Q: The target is a bacterial DUF7448 domain-containing protein, with this sequence: MLGVGVMIQSLFGNEETVNAVKSALGKTIETVKLEDNELLFKFTDGTGLKMFDDGQSCCEDRYMRTDDDLSDFEGATLLDFELKDAPTMEDEYGDHEIQFLDVKTSNGVFQMANHNEHNGYYGGFCIVARSF

The starting minibinder is: GLSSSEAARRYVPLKFRVRRLARRARTRRDRERARQARDILDELIAIGLADRERWLELYREAERIIQ

Backbone model:
């Protein structure tokens, strides 16, 4: 199980994620939505940021969900991202890993739940960010 | 029994409901309810599926607290 912030704090080997996040912090969110397992920000200056899991393999199912109302955070300033320790729910026939992504804004924090359903030999998460 | 995916499908929405209660709390009583439910969420993770019956008991208790 990956620890909180390993992907964000290290940022080793993922310069594109580092640069995308750095360029987006401090911007005002015009729209934010979850579409096709990607978290999509559009900022008031016309730039965008998308976040997704880039680690999908053939023996696992990775997906992103939220029950927070993302529209509550439109108009807010994007302040930070934090990956949180994820519980693992295991049984004899497979594992279901969960990782939370906290998105910190001037209007509060919304949370994404990253899921990975796998057979116990694969797993983890590879949450990355890209500008667009 | 309770599979890993069934547990996750219960745990994740419950966690979001607890977060919503905490975010919308206007009284000390509501903030205390949110804290109690969060403590149960932590217990759910700690015991995992080693004791599925107790897991479900705790889950139902958290649901009751946040109603």

A: Every structure and binding outcome here is computed rather than measured.

Q: Binder S3 grazes target D91, and binder Y11 rests on target M89 and F100. What's the verdict on S3E/Y11M?

A: Unfavorable: predicted binding is weaker, and no reliable pose emerges. Losing the aromatic ring or placing an acid near target D91 could each be responsible. The starting sequence remains the working design.

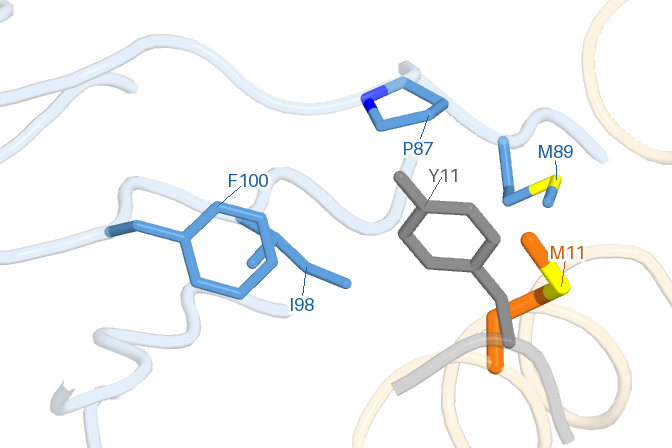
Y11M is shown near target M89 and F100, with the old side chain gray, the new one orange and target residues blue. Only one of the repeated predictions is pictured each time, with dashes for its possible hydrogen bonds; the text counts only contacts that most of the models share.

Q: Binder V12 sits against target I98 and H115. Is binding lost with V12L?

A: Yes, predicted binding declines, and the binder's placement becomes uncertain. Leucine is also hydrophobic but reaches farther, so it may crowd this spot. V12 stays.

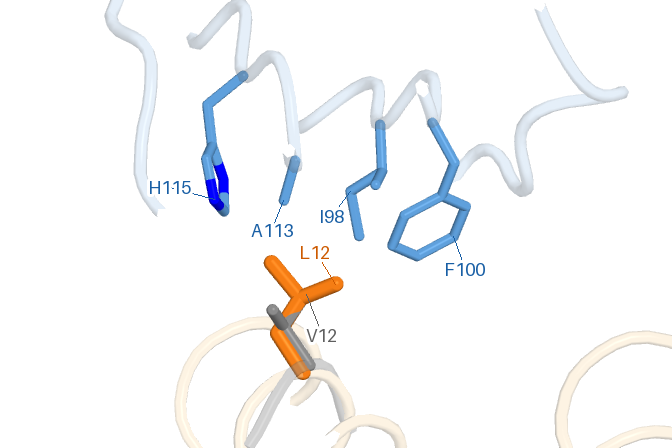
V12L is overlaid on the earlier pose, near target I98 and H115.

Q: Binder K15 lies on target F100 and hydrogen-bonds to Q111. Is binding worse or better with V12M/K15L?

A: Worse in the prediction, with no dependable pose, so neither is kept. Methionine may also be too long at position 12, and leucine cannot make lysine's hydrogen bond, but the effects aren't separated.

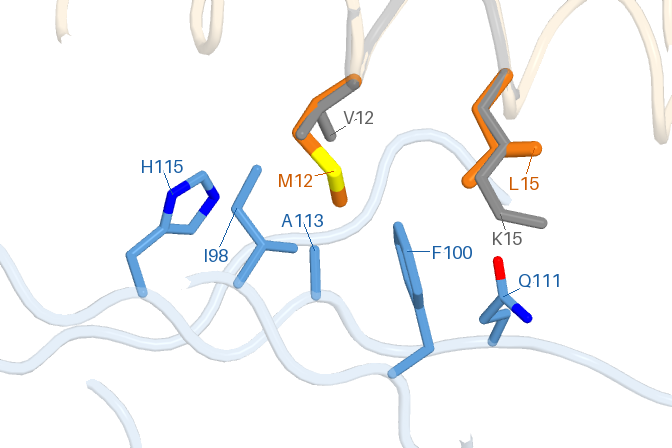
V12M/K15L is overlaid on the earlier pose, near target I98, F100, Q111 and H115.

Q: Binder S5 hydrogen-bonds to target H96. How does S5H alter recognition?

A: Predicted recognition improves. Histidine keeps that bond and also packs against target H96 and E117, probably because its ring adds surface while staying polar. S5H enters the working design.

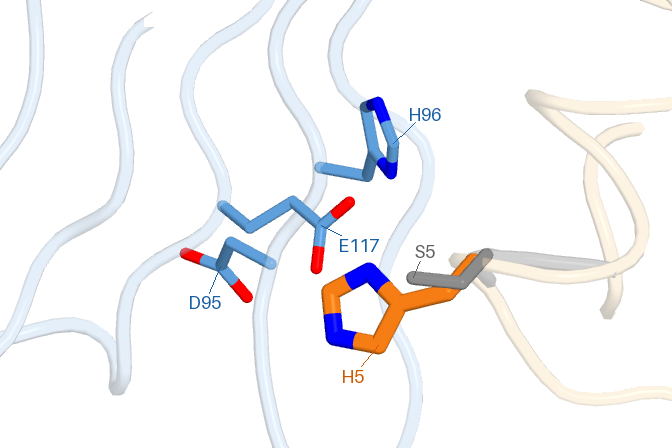
S5H is shown with target D95, H96 and E117.

Q: Binder A7 brushes target M89, and binder Y11 packs against it. Does A7K/Y11V bind more strongly than the working design?

A: No, modelled binding weakens sharply, without a trustworthy pose. Valine may be too short to replace tyrosine, or lysine may suit the methionine's surroundings poorly. Both are dropped.

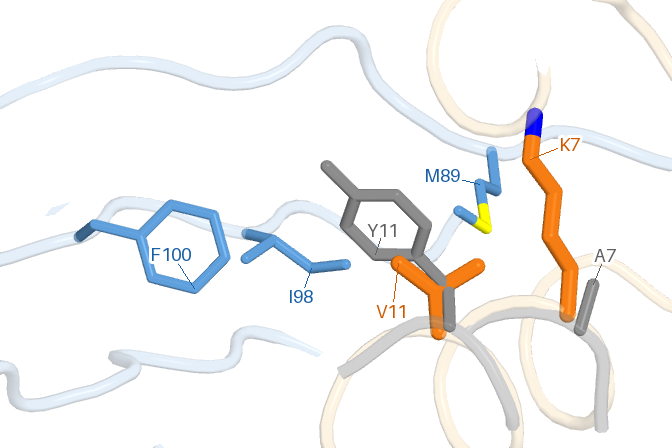
A7K/Y11V is overlaid on the earlier pose, near target M89, I98 and F100.

Q: Binder R9 forms a salt bridge with target E117, and binder L49 just reaches target E90. What's the verdict on R9Y/L49E?

A: Unfavorable: predicted binding is much weaker and the pose unresolved. The pair removes a positive partner for one target glutamate and puts a negative charge near another, and either could hurt. Neither is kept.

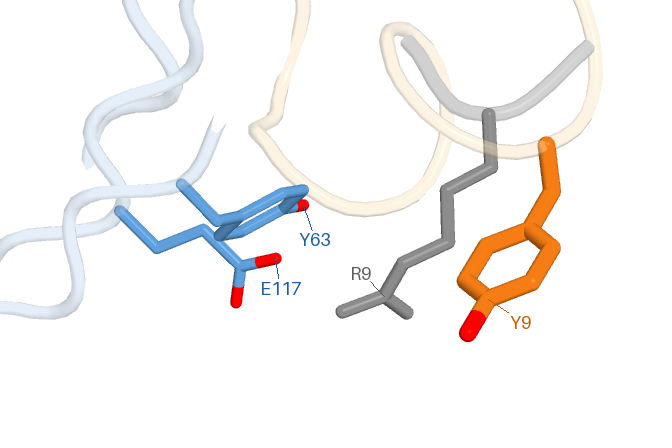
R9Y is overlaid on the earlier pose, near target Y63 and E117.

Q: In the working design, binder K15 packs on target F100. Is binding lost with K15H?

A: No, the predicted gain is large, and K15H is adopted. Histidine keeps the packing and hydrogen-bonds to target Q111. Lysine made that bond in the starting design too, so the advantage may come from a stiffer ring serving both partners.

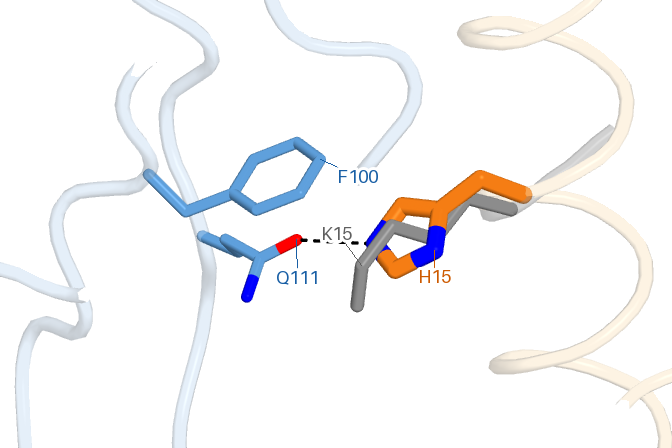
K15H is shown with target F100 and Q111.

Q: Binder H5 engages target H96 and E117, while binder F16 covers target T66, D67, D68, Q111 and A113. Is binding worse or better with H5Y/F16K?

A: Far worse in the model, with no convincing pose, so both are discarded. Lysine might seem suited to the aspartates, but it probably cannot replace phenylalanine's broad face. H5Y may share the blame.

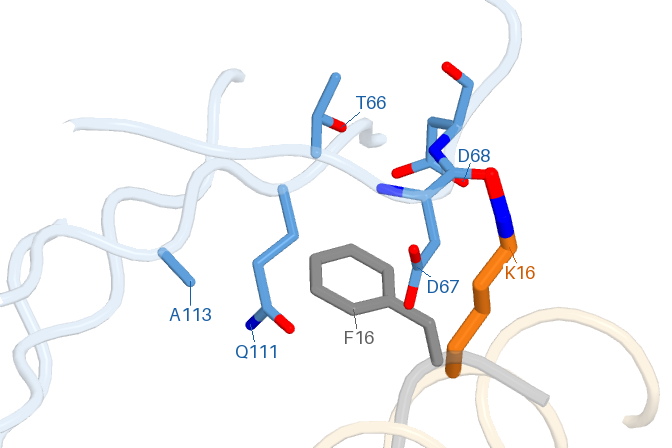
F16K is shown with target T66, D67, D68, Q111 and A113.

Q: Binder S4 packs on target M89, E90 and D91, with backbone hydrogen bonds involving D91 and G94. Binder P13 skims target D67. How does S4A/P13D alter recognition?

A: Predicted recognition improves, and both are carried forward. A4 keeps the packing and the D91 bond but loses the G94 bond, while D13 makes no lasting contact. Binder A8 gains target M89, binder R20 forms a salt bridge with target D67, and binder F16 leaves target D68. Adding alanine or removing proline could steady the helix, so neither gets sole credit.

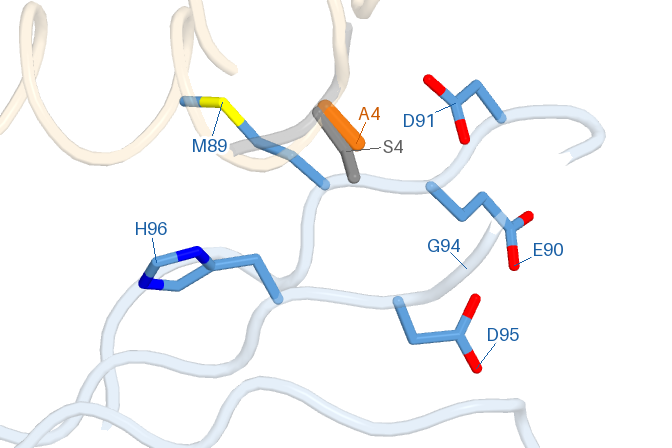
S4A is shown with target M89, E90, D91 and G94.

Q: Binder Y11 now rests on target P87 and M89. Does Y11E/R20P, which also replaces that bridging arginine, bring stronger binding?

A: No, computed binding falls steeply, and no clear pose remains. Glutamate brings charge to a nonpolar patch, while proline removes the salt bridge and may distort the helix. Both are rejected.

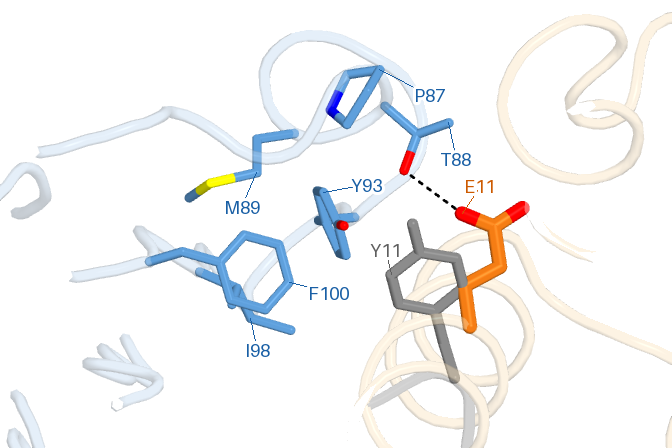
Y11E is shown with target P87, M89, I98 and F100.

Q: Binder I45, on the second helix, touches target P87. What's the verdict on I45A?

A: Favorable: stronger predicted binding. Alanine still touches P87, and binder A8 now reaches target I98. Less bulk may let the first helix settle closer. I45A joins the working design.

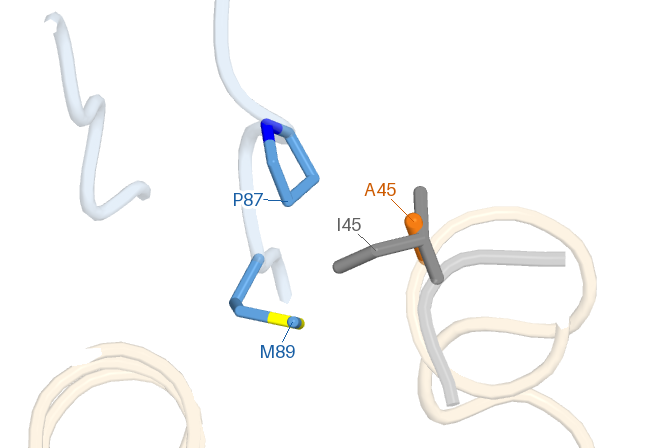
I45A is shown with target P87 and M89.

Q: Binder A4 lies against target M89, E90 and D91, and binder L44 grazes M89. Is binding lost with A4D/L44M?

A: Yes, predicted binding declines, so neither stays. D4 adds packing and a hydrogen bond to the backbone of target D95, but sits near the like charge of target D91. M44 has no stable contact, binder L49 gains target M89, and binder R52 loses its salt bridge to target E92. Repulsion may outweigh the additions, though L44M could contribute.

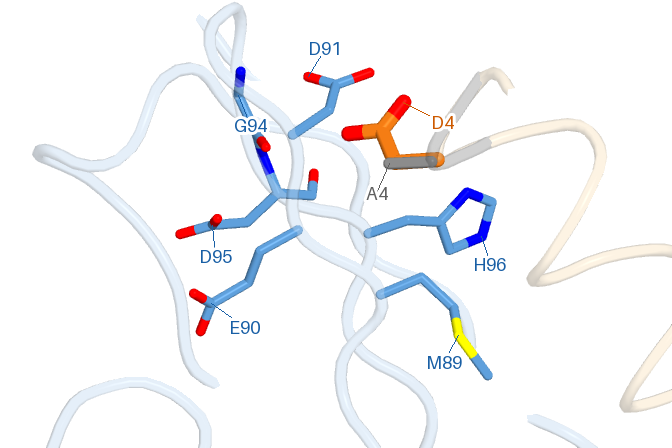
A4D is shown with target M89, E90, D91 and D95.

Q: Binder E32 and Q36 make no persistent target contact. Is binding worse or better with E32D/Q36R?

A: Neither; predicted binding is about the same. The replacements also stay clear of the target, which probably explains it. The working design is unchanged.

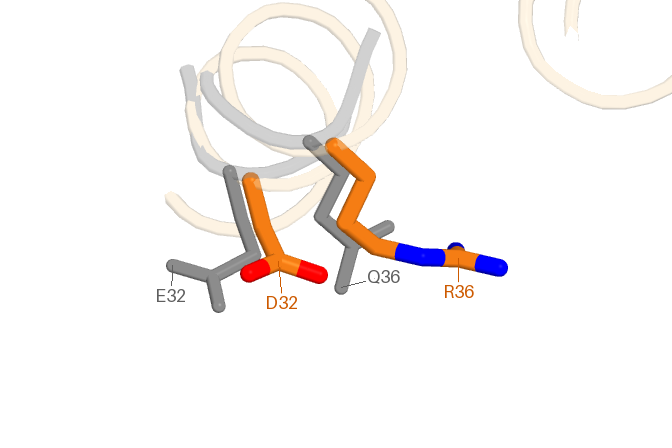
E32D/Q36R is shown, with no target residue close enough to draw.

Q: Binder H5 still hydrogen-bonds to target H96 and packs on H96 and E117. How does H5Y alone alter recognition?

A: Predicted recognition worsens, so H5 stays. Tyrosine packs on target D95 and E117 and bonds to the backbone of target H118, but abandons H96. Serine and histidine both bonded to H96, suggesting that this partner matters.

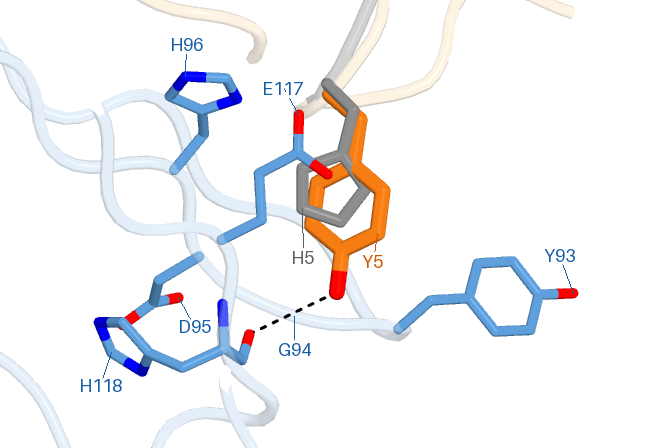
H5Y is shown with target D95, H96, E117 and H118.

Q: Binder A4 packs along target M89 to D91, with a backbone hydrogen bond to D91. Does A4V bring stronger binding?

A: No; predicted binding roughly matches the working design, which keeps A4. Valine adds contact with target G94 but loses the backbone bond. Binder A8 also loses target M89 and I98, and binder R52 loses target E92, so gains and losses may cancel.

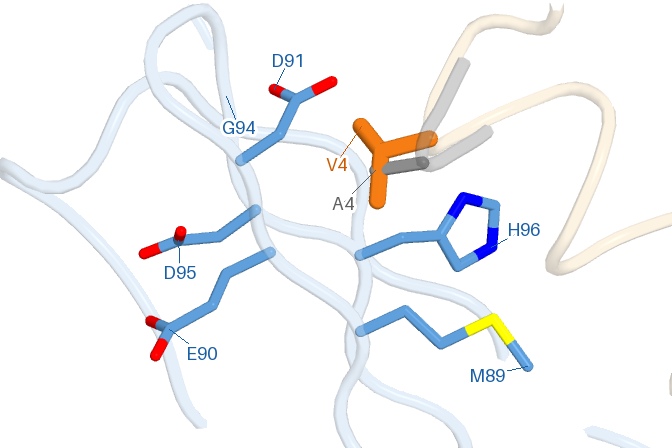
A4V is shown with target M89, E90, D91 and G94.

Q: Binder R52 forms salt bridges with target D91 and E92. What's the verdict on R52M?

A: Indifferent: no real change is predicted, and R52 stays. Methionine makes no lasting contact, while binder L49 gains target M89. The bridges may be worth little, or the new packing may compensate.

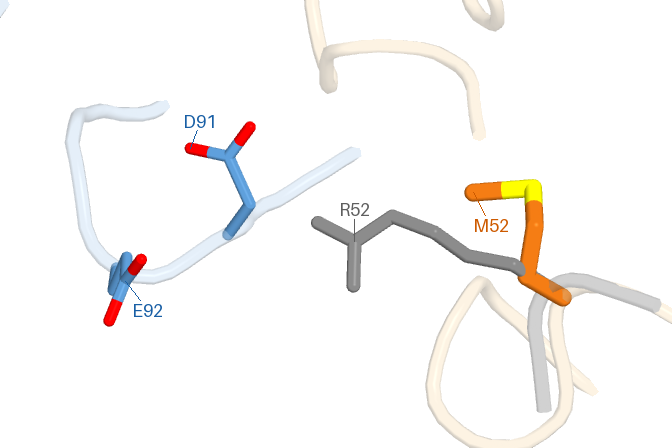
R52M is shown with target D91 and E92.

Q: Which design comes out best?

A: The one carrying S4A/S5H/P13D/K15H/I45A, with a confidently modelled interface and far stronger predicted binding than the start: GLSAHEAARRYVDLHFRVRRLARRARTRRDRERARQARDILDELAAIGLADRERWLELYREAERIIQ

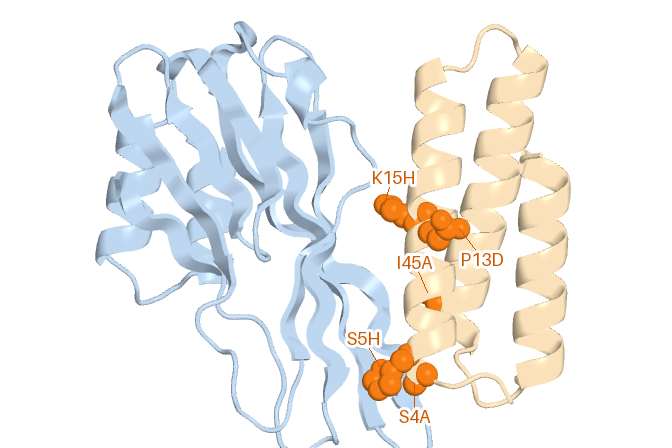
The final complex shows the target in pale blue, the binder in pale orange and the changed side chains as orange spheres.

Q: What does this target want from a binder?

A: The predictions favor a closely fitted first helix. Binder A4, A8, Y11 and V12 cover a patch including target P87, M89, I98 and H115, with a small A45 alongside. Polar rings suit binder positions 5 and 15, where histidines pack and hydrogen-bond at target H96 and at F100 and Q111, respectively. Binder F16 spans target T66, D67, Q111 and A113, while binder R9, R19, R20 and R23 pair with acidic target E117, D67 and D68.

The predictions argue against leucine at binder position 12 and tyrosine at 5. More tentatively, since these mutations came in pairs, they discourage removing the rings at 11 and 16, replacing R9 or R20, and placing acids near target E90 and D91.